Client: What is the target, and how does the starting design sit on it?

Consultant: The target is a bacterial polynucleotide kinase, possibly just one domain of it, and the binder is a 66-residue helical minibinder. Every structure and outcome here is computed, and none is measured.

Target sequence: MDGWIGVDLDGTLAHLGGYKGMDFIGSPITVMVNRVKRWLELGIRVKILTARVADDPDGHNKKVIEAYLKQHVGQVLEITCQKDMNMFELWDDRCVQVVKNTGLRVGEERRIHTREAAAR

Starting binder: RRLYFDFYDSPDFRVFRQMLRAYDDLAELIEALAADGDDGGAVFYRAIRKELAKFLKKLYKRLRRQ

The binder's first helix lies against the target's Met1, Gly3, Asn86 and Phe88. Its second runs from the target's Phe88 and Glu89 to a helix bearing Arg35, Arg38 and Trp39. Its third covers the target's Leu42, Gly43 and Ile44 and reaches the start of that chain. Each candidate edits the best binder so far, the incumbent, and is compared with it.

Client: What happens with arginine 49 to glutamine?

Consultant: The modelled interface improves. Arg49, on the binder's third helix, sits near the target's Arg38, putting like charges together. Neutral Gln49 makes no steady contact, so the benefit probably comes from removing repulsion. This becomes the incumbent.

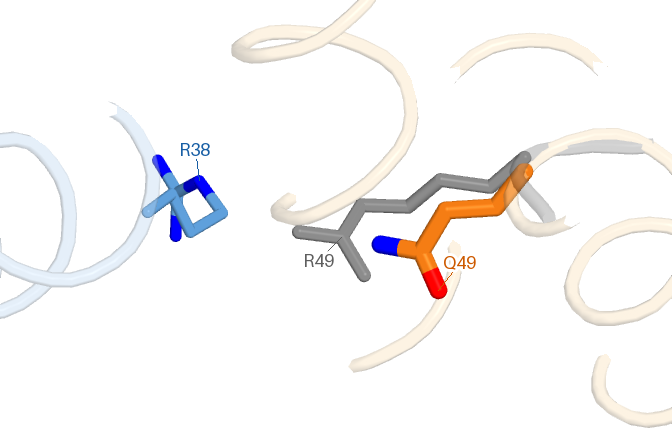
Arginine 49 to glutamine beside the target's Arg38, with the old side chain gray, the new one orange and target residues blue. Dashes in these pictures mark polar contacts in a single prediction; the text follows the consensus of the predictions, so the two can differ.

Client: How about glutamate 31 to valine with leucine 56 to methionine?

Consultant: That is a predicted loss, and neither edit is kept. On the second helix, Glu31 grazes the target's Asn34 and Arg38, while valine makes no lasting contact. On the third, Leu56 rests against the target's Leu42, which methionine only brushes. Losing an acid near arginine could hurt, as could looser hydrophobic packing, but the two effects cannot be separated.

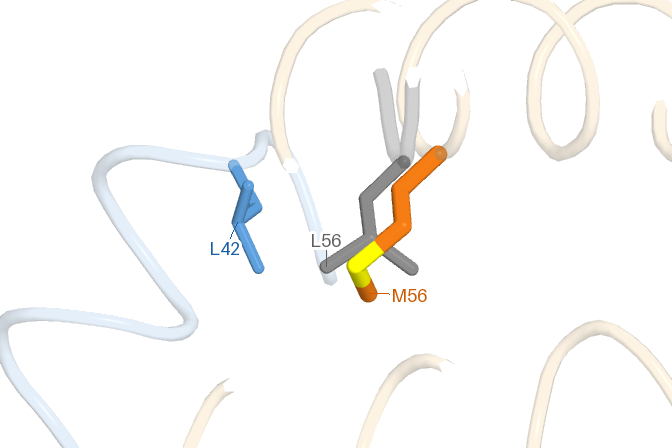
Leucine 56 to methionine, with the target's Leu42.

Client: And arginine 21 to glutamine with tyrosine 60 to arginine?

Consultant: Predicted affinity falls, so the incumbent stays. The binder's Arg21, on the second helix, forms a salt bridge with the target's Glu89 and lies against Trp91; glutamine does neither. Tyr60, on the third helix, hydrogen-bonds to the target's Gly3 backbone and covers Gly43 and Ile44, whereas arginine engages only Gly43. Either edit could be responsible.

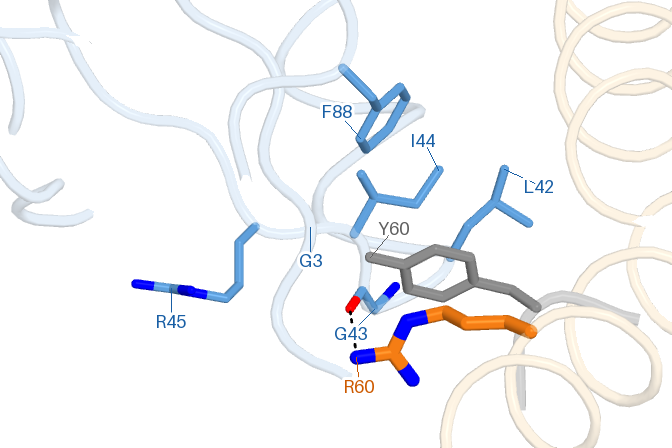
Tyrosine 60 to arginine, with the target's Gly3, Gly43, Ile44 and neighbours.

Client: What does aspartate 24 to tryptophan do?

Consultant: The modelled interface deteriorates, and Asp24 stays. From the second helix, it pairs with the target's Arg38 and hydrogen-bonds to Trp39. Tryptophan spreads over the target's Arg35, Arg38, Trp39 and Trp91 but makes neither polar bond, and the binder's Arg21 loses its bridge to Glu89. The large ring apparently disrupts more than its packing repays.

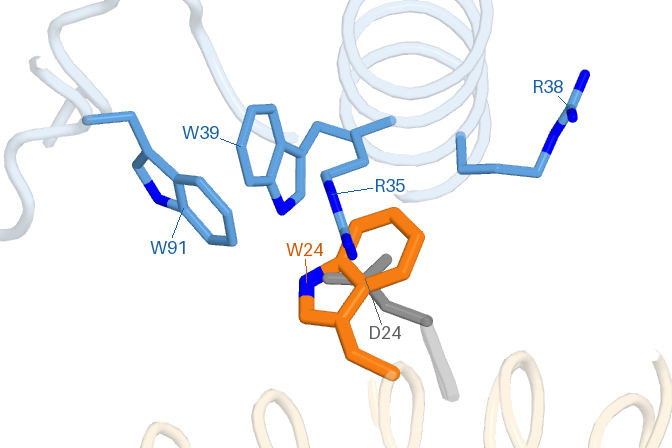
Aspartate 24 to tryptophan among the target's Arg35, Arg38, Trp39 and Trp91.

Client: What about arginine 64 to methionine?

Consultant: It brings a predicted gain and is carried forward. Near the end of the third helix, Arg64 has a salt bridge to the target's Asp2 and a backbone hydrogen bond to Met1. Methionine gives up the bridge, keeps the backbone bond and packs against Met1, while the binder's Tyr60 now also reaches the target's Phe88. Nonpolar contact seems worth more here than a charge pair that water can compete for.

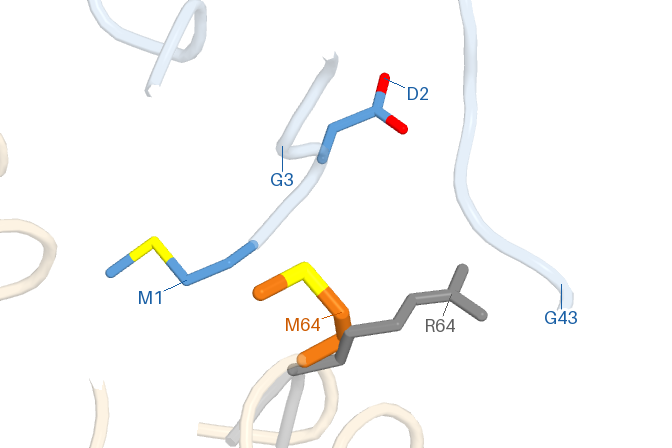
Arginine 64 to methionine, with the target's Met1, Asp2, Gly3 and Gly43.

Client: How does tyrosine 60 to arginine fare alone?

Consultant: Predicted affinity drops, and the tyrosine is retained. Arginine hydrogen-bonds to the backbone of the target's Leu42 and Gly43 and still lies on Gly43 and Ile44, but the Gly3 bond and Phe88 contact disappear. A rigid ring with a hydroxyl at its tip probably spans these separate stretches of the target better than a flexible, charged chain.

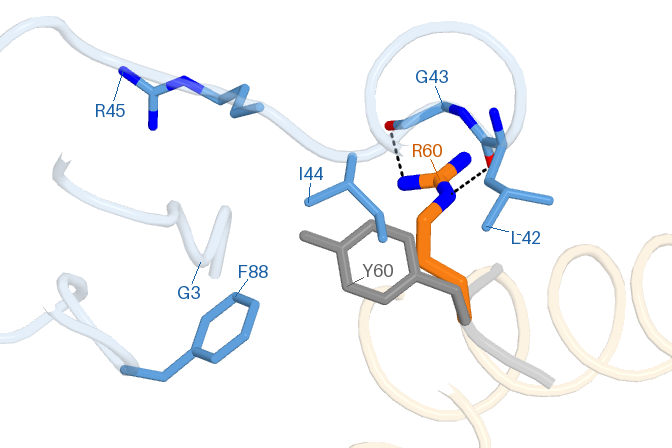
Tyrosine 60 to arginine, with the target's Gly3, Leu42, Gly43, Ile44 and Phe88.

Client: What comes of tyrosine 4 to lysine with alanine 27 to glutamate?

Consultant: A predicted loss, leaving the incumbent in place. On the first helix, Tyr4 touches the target's Met1 and Met85, while lysine holds only Met85. On the second, Glu27 leans on the target's Arg38 as alanine does, without forming a salt bridge. The binder's Leu20 also comes off the target's Trp39. Both edits may add charge without a partner, though neither is isolated.

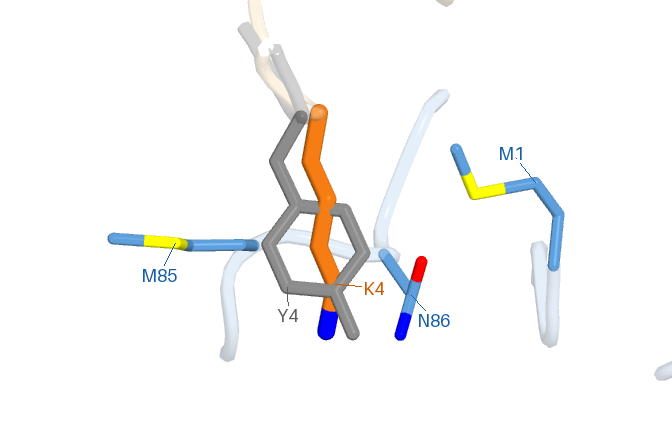
Tyrosine 4 to lysine near the target's Met1, Met85 and Asn86.

Client: And alanine 27 to glycine with glutamine 49 to tryptophan?

Consultant: Predicted affinity rises, making this the incumbent. The edits trade roles around the target's Arg38: Ala27 packs against it and glycine hardly does, while Gln49 hardly does and tryptophan packs against it. The binder's Asp24 loses its bridge to that arginine. An aromatic face suits arginine's flat, charged end, and glycine may make room, but the credit belongs to the pair.

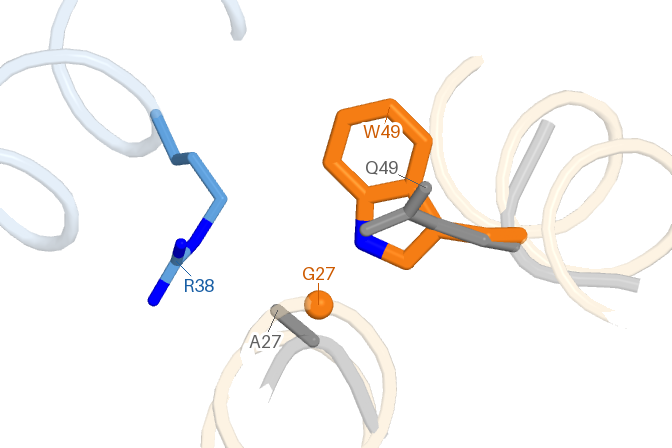
Alanine 27 to glycine and glutamine 49 to tryptophan around the target's Arg38.

Client: What about glutamate 28 to aspartate?

Consultant: The prediction is essentially unchanged, so the incumbent keeps Glu28. Either acid on the second helix bridges to the target's Arg35 and Arg38. The shorter one loses contact with the target's Val31, while the binder's Tyr23 gains a hydrogen bond to the Arg38 backbone. Charge appears to matter more than length here.

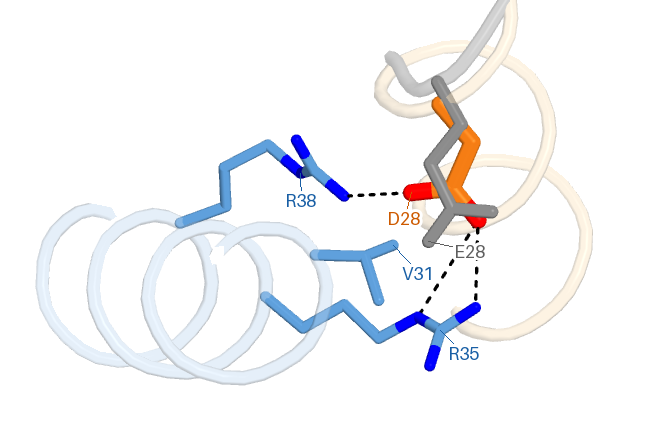
Glutamate 28 to aspartate, with the target's Val31, Arg35 and Arg38.

Client: Does leucine 3 to arginine make a difference?

Consultant: The modelled interface deteriorates, and the edit is dropped. Neither side chain, in the loop before the binder's first helix, stays in touch with the target. Elsewhere the binder's Phe16 gains contact with the target's Phe88. The contacts do not explain this result.

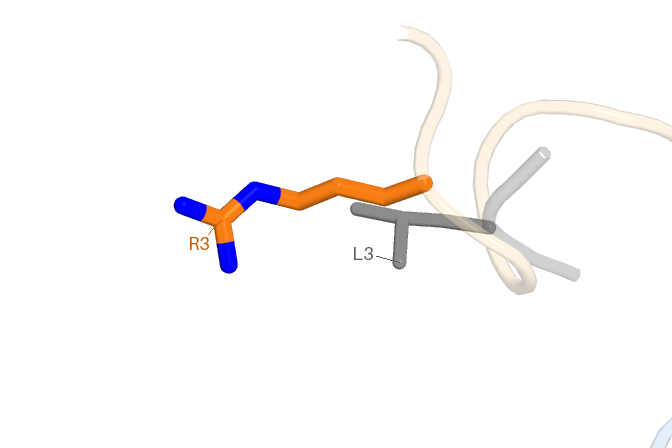
Leucine 3 to arginine, with no target residue close enough to be drawn.

Client: How about phenylalanine 13 to asparagine with leucine 63 to valine?

Consultant: Together they give a predicted loss and are set aside. Phe13, on the second helix, packs against the target's Phe88, which asparagine scarcely reaches. On the third helix, valine loses Leu63's faint contact with the target's Met1. The binder's Phe16 picks up contacts with the target's Ile44 and Phe88, but its Phe7 leaves Met1 and its Tyr8 leaves Gly3. Shrinking both hydrophobic residues may loosen this corner.

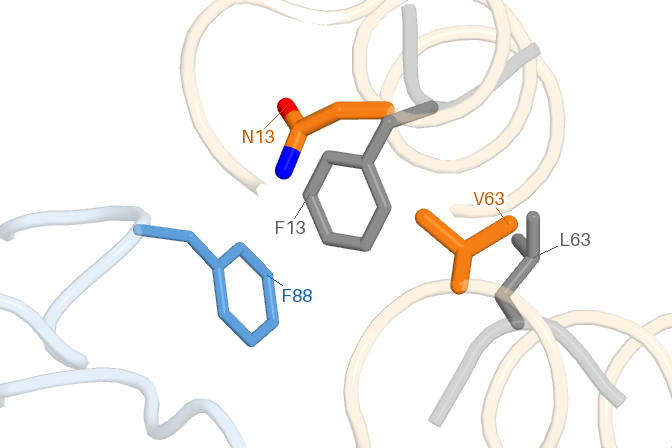
Phenylalanine 13 to asparagine and leucine 63 to valine, with the target's Phe88.

Client: What does tyrosine 8 to threonine give?

Consultant: Predicted affinity falls, so Tyr8 remains. From the first helix, it packs against the target's Gly3, Asn86 and Phe88 and hydrogen-bonds to Asn86 and the Gly3 backbone. Threonine retains only Phe88, presumably being too short for the rest. The binder's Phe7 now meets Asn86 and Phe88, and its Asp6 pairs with the target's Lys100, but these apparently cannot compensate.

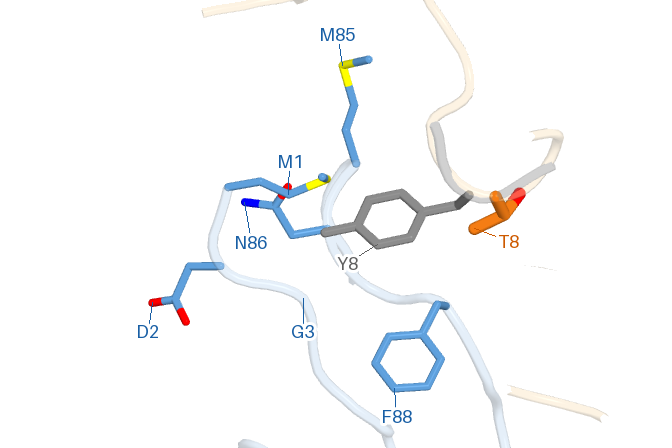
Tyrosine 8 to threonine, with the target's Gly3, Asn86, Phe88 and neighbours.

Client: And aspartate 24 to threonine, glutamate 28 to aspartate and glutamate 31 to aspartate together?

Consultant: The modelled interface improves, and all three enter the incumbent. Thr24 keeps the hydrogen bond and packing with the target's Trp39 and adds contact with Arg35. Asp28 keeps the bridge to Arg35 but releases the target's Arg38 and Val31. Asp31, like the glutamate it replaces, hydrogen-bonds to the target's Asn34 and bridges to Arg38.

The binder's Gly27 and Tyr23 also gain hydrogen bonds to Arg38, though its Arg21 loses the bridge to the target's Glu89. Compact side chains may let the two helices settle closer. The edit at 28 makes little difference alone on the earlier incumbent, and no single edit can be credited here.

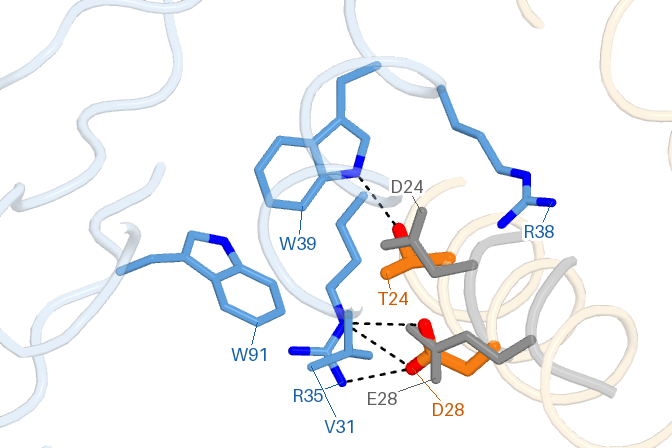
Aspartate 24 to threonine and glutamate 28 to aspartate, with the target's Val31, Arg35, Arg38, Trp39 and Trp91.

Client: What about arginine 2 to isoleucine, tyrosine 23 to isoleucine and tyrosine 60 to arginine?

Consultant: That combination is a predicted loss and is not adopted. Binder position 2, in the opening loop, has no steady target contact either way. On the second helix, Ile23 keeps the target's Leu42 but loses tyrosine's packing and hydrogen bond with Arg38. Arg60 contacts the target's Met1, Leu42 and Gly43 but abandons Gly3, Ile44 and Phe88. Removing either tyrosine could contribute.

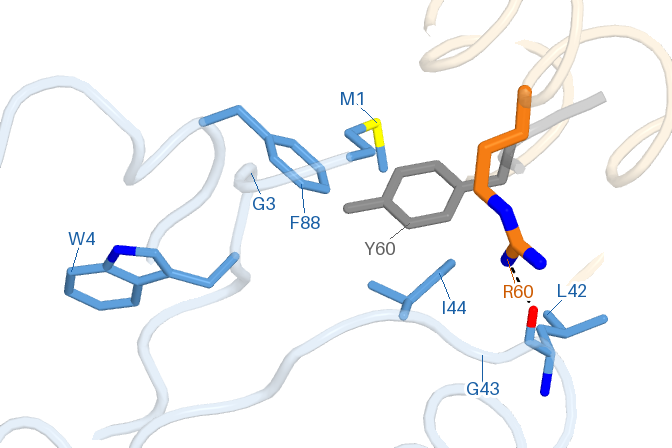
Tyrosine 60 to arginine, with the target's Met1, Gly3, Leu42, Gly43, Ile44 and Phe88.

Client: And tyrosine 60 to arginine with arginine 62 to alanine?

Consultant: Predicted affinity declines, and the incumbent stands. Position 62, on the third helix, makes no lasting target contact as either residue. Arg60 holds only the target's Gly43, losing Gly3, Ile44 and Phe88, and the binder's Met64 slips off Asp2. The contacts suggest position 60 as the likelier cause.

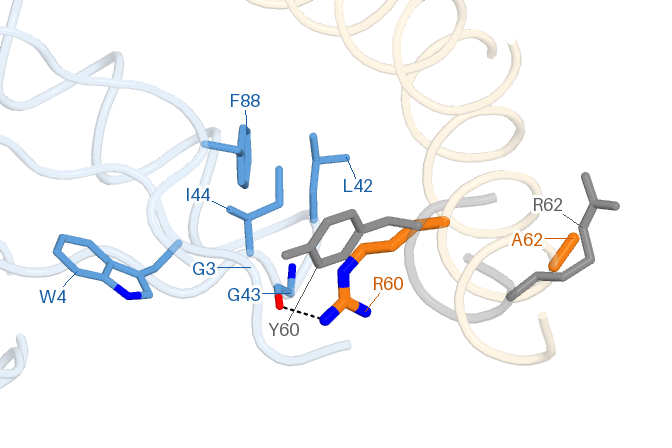
Tyrosine 60 to arginine and arginine 62 to alanine, with the target's Gly3, Gly43, Ile44, Phe88 and neighbours.

Client: What does tyrosine 60 to arginine do by itself on this incumbent?

Consultant: The modelled interface deteriorates, so Tyr60 stays. Arginine again engages only the target's Gly43, and the binder's Met64 loses its Asp2 contact and its backbone bond to Met1. The binder's Arg21 regains its bridge to Glu89, apparently to insufficient effect. The tyrosine may help hold the end of the third helix in place.

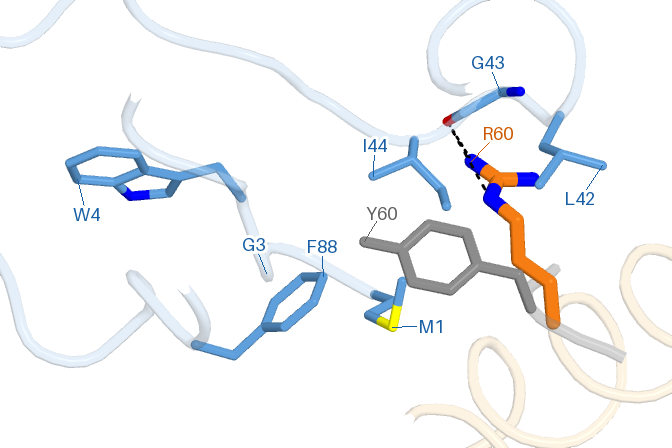
Tyrosine 60 to arginine, with the target's Met1, Gly3, Gly43, Ile44 and Phe88.

Client: And arginine 21 to glutamine with tyrosine 60 to arginine, on this incumbent?

Consultant: It is a predicted loss, and neither edit carries forward. Here Arg21 has no steady target contact, nor does glutamine. Arg60 is once more confined to the target's Gly43, and Met64 suffers the same losses, although the binder's Tyr23 and Thr24 gain the target's Trp39 and Trp91 respectively. The pattern resembles the edit at 60 alone.

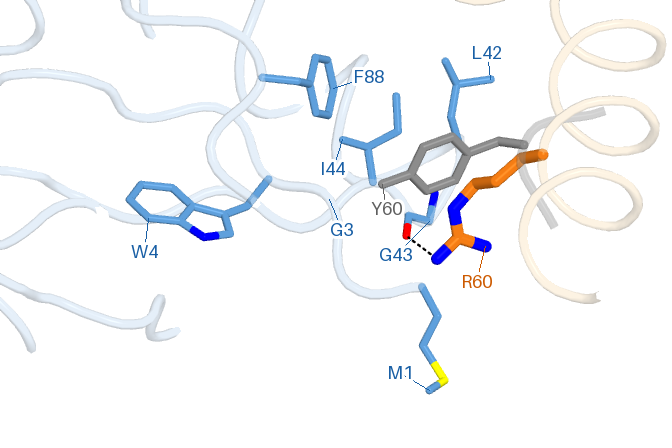
Tyrosine 60 to arginine, with the target's Gly3, Leu42, Gly43, Ile44, Phe88 and neighbours.

Client: Which design comes out best overall?

Consultant: The incumbent carrying Thr24, Gly27, Asp28, Asp31, Trp49 and Met64. Its predicted gain over the start is large, and its interface is modelled with confidence.

Final binder: RRLYFDFYDSPDFRVFRQMLRAYTDLGDLIDALAADGDDGGAVFYRAIWKELAKFLKKLYKRLMRQ

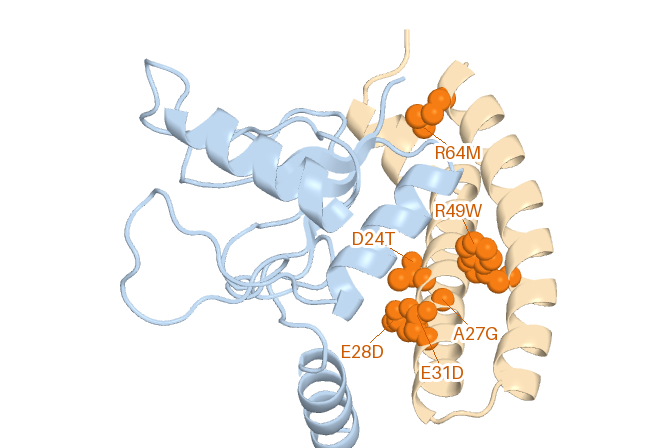
The final complex, with the target pale blue, the binder pale orange and side chains that differ from the start as orange spheres.

Client: So what does this target want from a binder?

Consultant: The predictions favor tyrosines at binder positions 8 and 60, each combining ring packing with a hydrogen bond to the target's Gly3 backbone. Around the target's Met1 and Phe88 they favor nonpolar contact, from Met64 and, less certainly, Tyr4 and Phe13. The binder's Tyr23 and Leu56 cover the target's Leu42, though they are changed only alongside other edits.

Facing the target's Arg35, Arg38 and Trp39, the predictions favor acids at binder positions 28 and 31, a compact hydrogen-bonding residue at 24, and glycine at 27 paired with tryptophan at 49. They argue against positive charge at 49, a bulky ring at 24, a short side chain at 8, and arginine at 60 or, for unclear reasons, at 3.